The starting design is a 123-residue nanobody that sits against helices of MntR, a bacterial transcriptional regulator, using all three CDR loops.

Target sequence: MSSSLEDYIEAVYSIYIKDNKVKAVDVARRLNVSRASVTEALQKLEQIGLINYGHYGTISVTDDGVKKAKEVIKKHETLSDFFENILGIEHELAEETACKIEHVIDNRILKKLEQHIKNYRLK

Starting design: EVQLVESGGGLVQPGGSLTLSCAASGFTSSRSVMAWYRQAPGKKRELVAYIYGEVNDDYMDSVKGRFTISRDNAKNSVYLQMNSLRAEDTAVYYCAKNAANTSYISEEAFAYWGQGTLVTVSS

All structures and binding outcomes here come from computer models, not measurements. Numbering is sequential along each chain and follows no antibody scheme.

CDR2 gathers around target E77, with binder D58 reaching to target K118. In CDR1, R31 pairs with target E95, while CDR3 lies against target R121 and its neighbours near the C-terminus.

Trial 1 is E54R+Y104L. Binder E54 makes a backbone hydrogen bond to target E77 despite their like charges, and binder Y104 rests on target Y120 and R121. The variant is predicted to be comparable to the running best, still the starting design, and is not kept. R54 retains the backbone bond, forms salt bridges with target E10 and E77, and touches target S14 and I73, while L104 keeps the tyrosine's partners. The contacts do not explain why better charge pairing brings no gain.

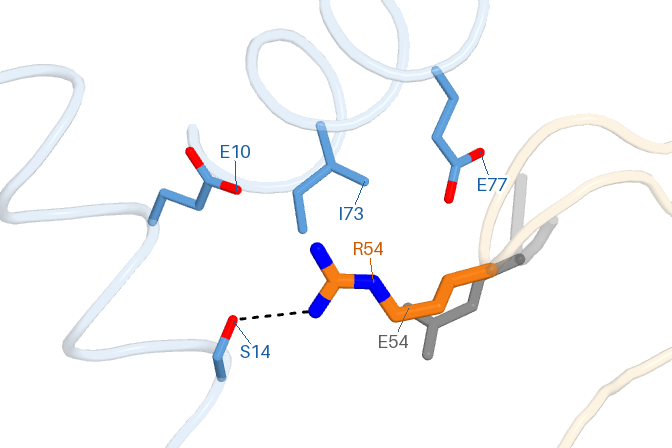
E54R beside target E10, S14, I73 and E77, with the old side chain gray, the new one orange and target residues blue. Only one of the repeated predictions is pictured each time, with dashes for its possible hydrogen bonds; the text goes by what most predictions agree on, which may be fewer bonds.

Trial 2 is G53M+Y104R. Binder G53 grazes target E77, and binder Y104 lies on target Y120 and R121. This binder should bind less avidly than the running best. The model cannot place it reliably; crowding at position 53 or repulsion from target R121 could be responsible.

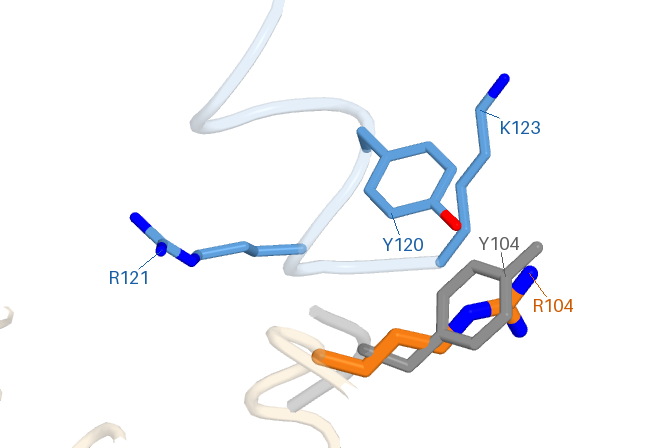
Y104R beside target Y120, R121 and K123.

Trial 3, Y52Q+E54A, replaces the ring lying against target E77 and D81 and the acid beside target E77. The predicted result is a setback. No dependable pose emerges, and lost aromatic packing is one possible cause.

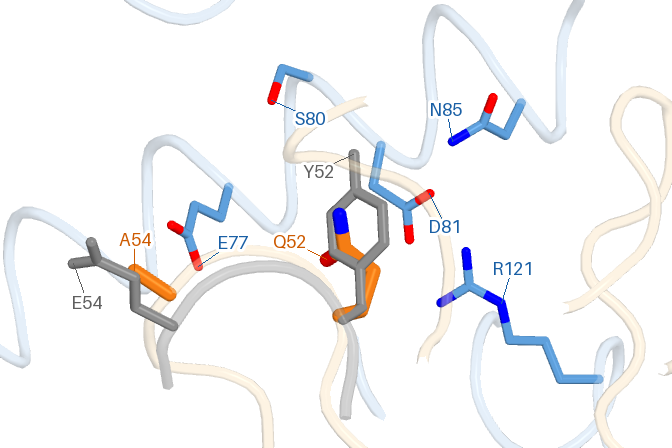
Y52Q+E54A beside target E77, S80, D81, N85 and R121.

Trial 4, Y52N, changes only that tyrosine over target E77 and D81. By the model's reckoning, the variant is a weaker binder than the running best. Its placement is uncertain, but a small amide probably cannot replace the ring's broad surface.

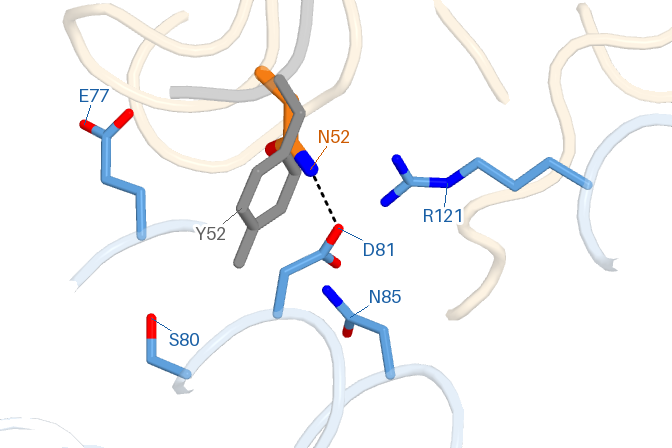
Y52N beside target E77, S80, D81, N85 and R121.

Trial 5 is R31V. Binder R31 leans on target H91 and forms a salt bridge with target E95. The computed effect on binding is negative. There is no reliable pose, though valine plausibly fails to give that acid a polar partner.

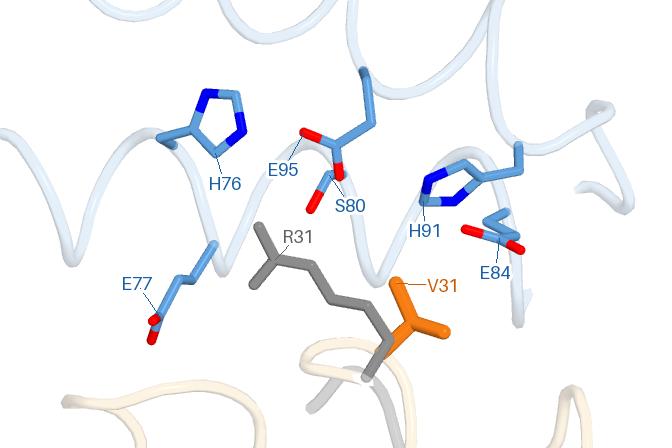
R31V among target residues including H91 and E95.

Trial 6 is I105V. Binder I105 touches target R121 and L122 and shares a backbone-to-backbone hydrogen bond with the former. The variant is predicted to be a stronger hit and becomes the running best. V105 keeps both interactions with target R121. Elsewhere, binder R31 gains a salt bridge to target E77, and binder Y50 and D58 settle against target R121 and K118, respectively. The smaller side chain may let the nanobody seat better.

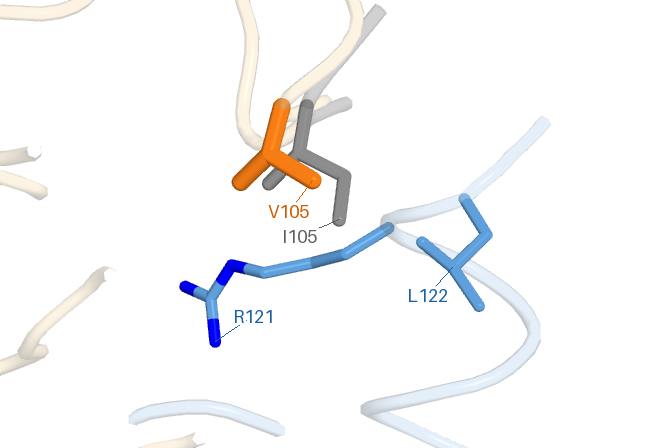
I105V beside target R121 and L122.

Trial 7 is N56E. Binder N56 hydrogen-bonds to target K74, E77 and T78. This binder should bind far less avidly than the running best. It finds no convincing pose, probably because it brings a negative charge up against target E77.

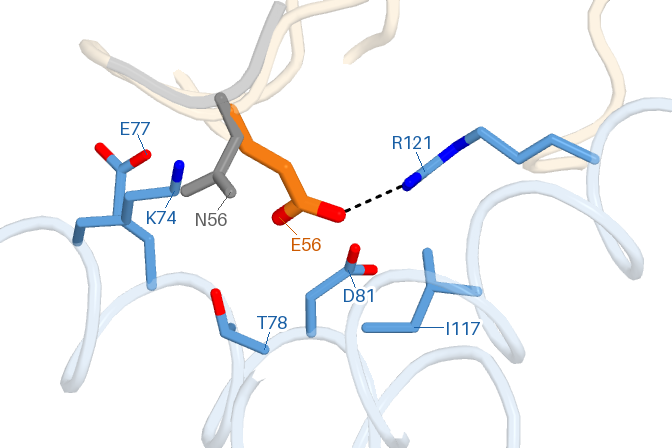
N56E among target residues including K74, E77, T78 and D81.

Trial 8 is R31S+G53H. Binder R31 now hydrogen-bonds to target H76 and pairs with target E77 and E95, while binder G53 just brushes target E77. The prediction is a large setback. With no trustworthy structure, lost salt bridges and added bulk at position 53 both remain candidate causes.

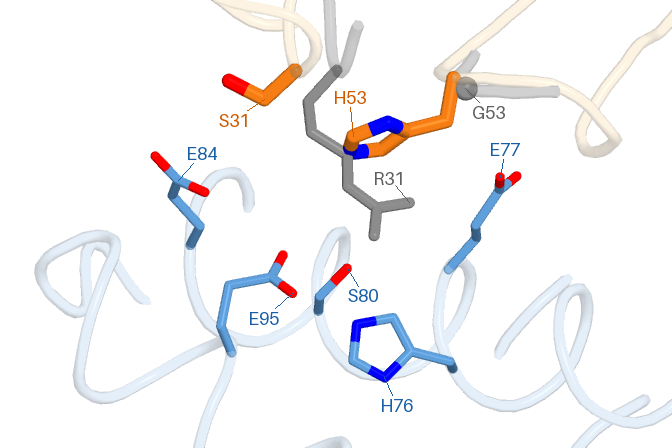
R31S+G53H beside target H76, E77, S80, E84 and E95.

Trial 9, R31G+D57W, replaces the same arginine and an aspartate in marginal contact with target K118. The model rates the variant a weaker binder than the running best. G31 has no lasting contact, and W57 hardly reaches target K118. Losing the arginine's bonds likely outweighs a new backbone hydrogen bond from binder V55 to target K74.

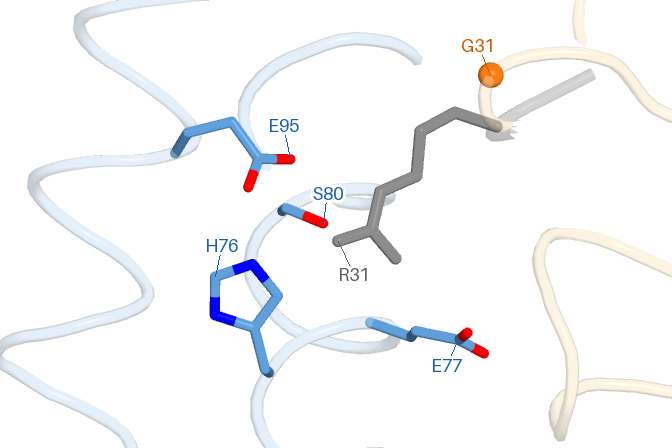
R31G beside target H76, E77, S80 and E95.

Trial 10 is V55Q. Binder V55 rests on target I73 and K74, with its backbone bonded to target E77. The predicted effect on binding is neutral, and valine stays. Q55 adds packing against target K70 and E77, but binder R31 loses its bridge to target E77 and binder N56 its bond to target K74. These changes may cancel.

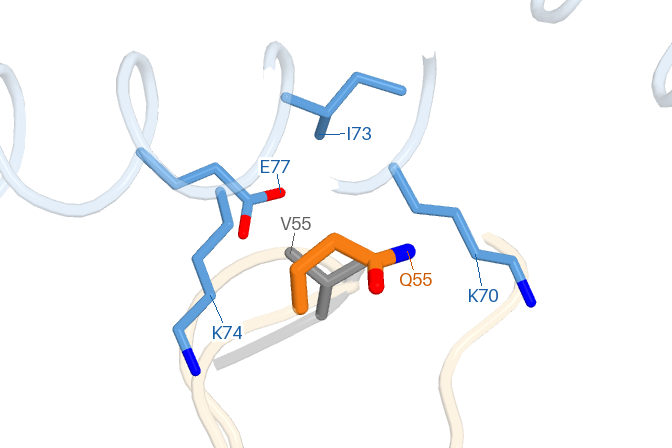
V55Q beside target K70, I73, K74 and E77.

Trial 11 is Y52K, at a ring that now touches target E77, D81 and R121. The variant is predicted to be a far weaker hit than the running best. It cannot be placed with confidence. As with the amides tried here, lost ring packing is a likely cause, which a positive charge near two acids apparently cannot offset.

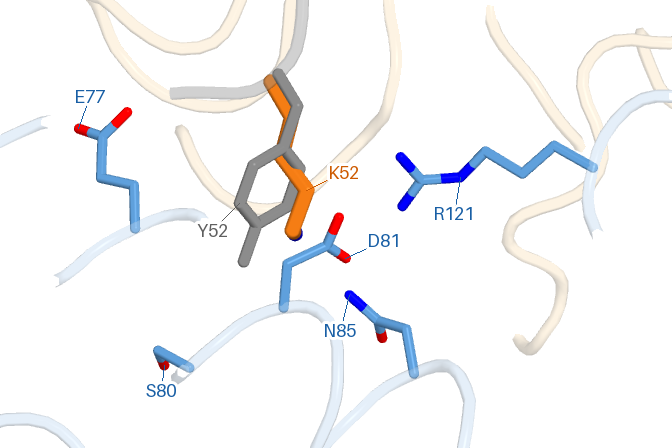
Y52K beside target E77, S80, D81, N85 and R121.

Trial 12 is D58E+S103G. Binder D58 lies against target K118; binder S103 hydrogen-bonds to target N85 and, through its backbone, to target R121. This binder should bind about as avidly as the running best and is not kept. E58 adds a salt bridge to target K118, while G103 keeps only the backbone bond, so one substitution may offset the other.

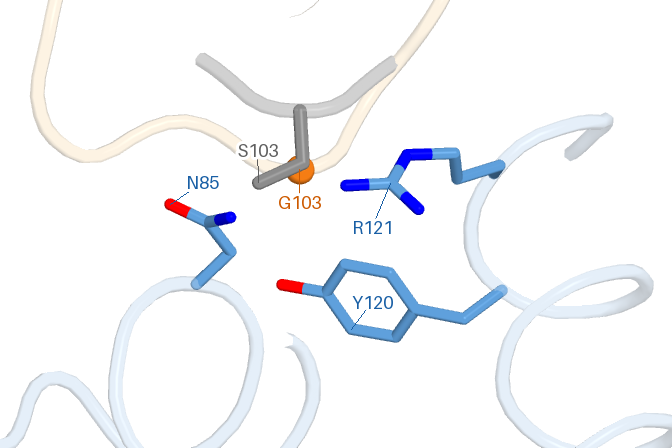
S103G beside target N85, Y120 and R121.

Trial 13 is N56W+Y104Q. Binder N56 bonds to target K74, E77 and T78, and binder Y104 lies along target Y120, R121 and K123. The predicted result is a large improvement, and both substitutions join I105V in the running best. W56 spreads across target K74, E77, T78, E114, K118 and R121, keeping the backbone bond to E77 and a hydrogen bond to T78. Binder Q104 still touches target Y120 and R121 and bonds to the backbone of target K123, while binder S103 now bonds to target D81. The indole probably suits the long aliphatic stems of the charged residues, although neither substitution is tested alone.

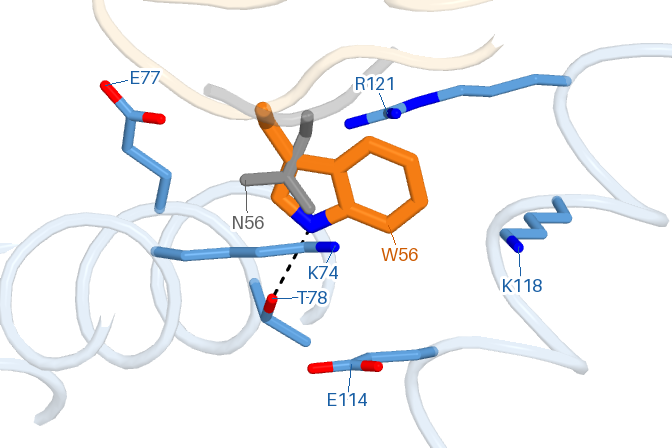
N56W beside target K74, E77, T78, E114, K118 and R121.

Trial 14, W56N+Q104R, replaces that widely packed tryptophan and the glutamine at the target's C-terminus. By the model's reckoning, the variant binds more weakly than the running best. N56 reaches only target K74 and E77; R104 keeps target Y120 and K123 but loses R121. This fits a benefit from the indole, though again both positions change.

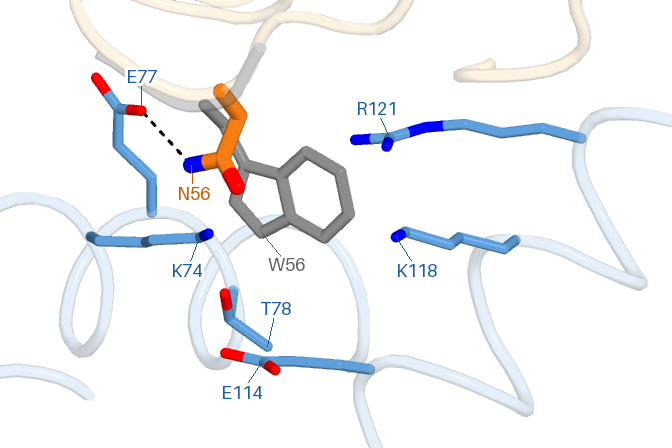
W56N beside target K74, E77, T78, E114, K118 and R121.

Trial 15 is R31N, where the arginine's remaining contact is its salt bridge to target E95. The computed effect on binding is neutral, and arginine stays. N31 hydrogen-bonds to the same acid, suggesting that an uncharged donor can suffice in this background.

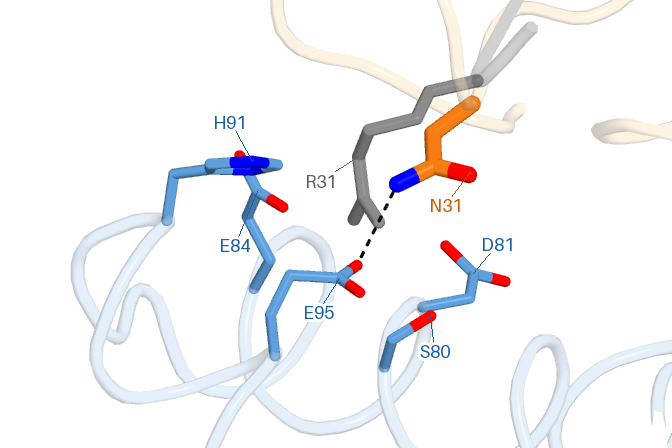
R31N beside target S80, D81, E84, H91 and E95.

Trial 16 is S32T+S103G. Binder S32 has no persistent target contact, and binder S103 bonds to target D81. The variant is predicted to be a weaker hit than the running best. T32 remains unengaged, and G103 trades the serine's bond for a backbone bond to target R121. Binder Y52 and Q104 also slip off target E77 and Y120, respectively; any of these losses could contribute.

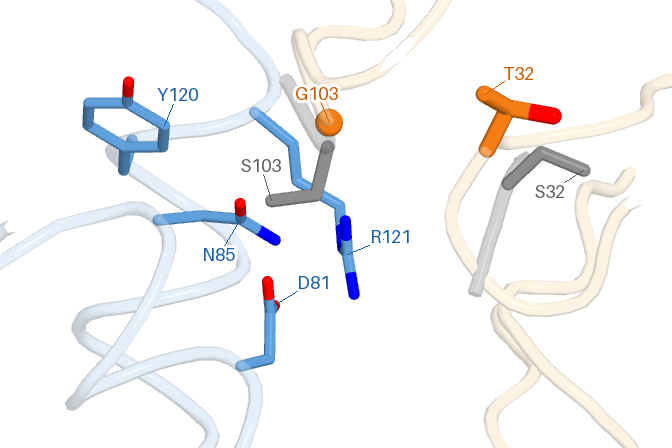
S32T+S103G with target D81, N85, Y120 and R121.

Trial 17 makes S103G alone, at the serine bonded to target D81. This binder should bind less avidly than the running best. G103 again bonds through its backbone to target R121, and binder W56 gains contact with target I117. The hydroxyl's bond therefore seems valuable here. In trial 12, where glycine was tolerated, serine had other partners and D58E came along.

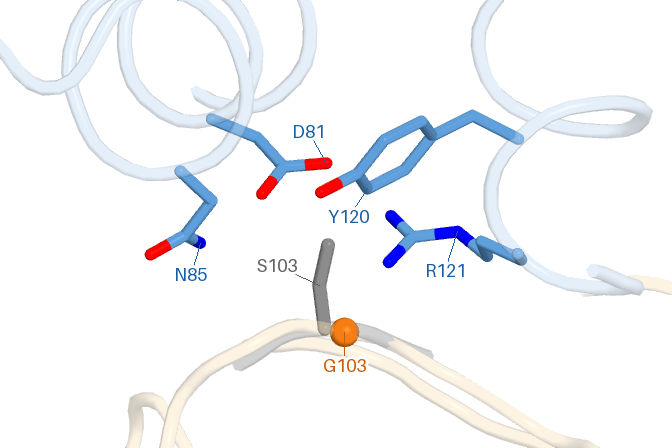
S103G beside target D81, N85, Y120 and R121.

The best design overall is that of trial 13, N56W+Y104Q+I105V. It is predicted to bind far better than the start, with moderate confidence in the modelled interface.

Final design: EVQLVESGGGLVQPGGSLTLSCAASGFTSSRSVMAWYRQAPGKKRELVAYIYGEVWDDYMDSVKGRFTISRDNAKNSVYLQMNSLRAEDTAVYYCAKNAANTSQVSEEAFAYWGQGTLVTVSS

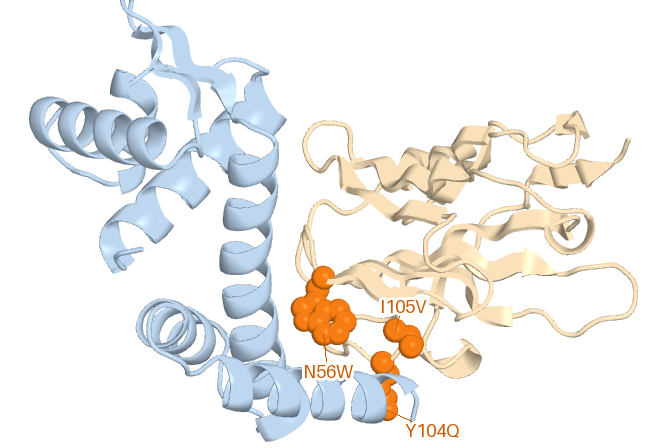
The final complex, with the target pale blue, the binder pale orange and the side chains of N56W+Y104Q+I105V as orange spheres.

The predictions favor a binder that covers the surface around target E77 and R121 with aromatic rings while keeping its hydrogen bonds. CDR2 carries most of this interface: tyrosine at 52, tryptophan at 56 (tested together with glutamine at 104), backbone bonds from 54 through 56 to target E77, and an acid at 58 facing target K118. In CDR3 they favor serine at 103 for target D81 and a compact valine at 105 against target R121. Binder position 31 does best with a donor for target E95, either arginine or asparagine.

They argue against replacing the ring at binder position 52 with an amide or lysine, and against glutamate at 56, valine at 31 or glycine alone at 103. Bulk at 53 is also suspect, though it appears only alongside other substitutions. Added contacts do not by themselves ensure a predicted gain, as the trials with E54R and V55Q show.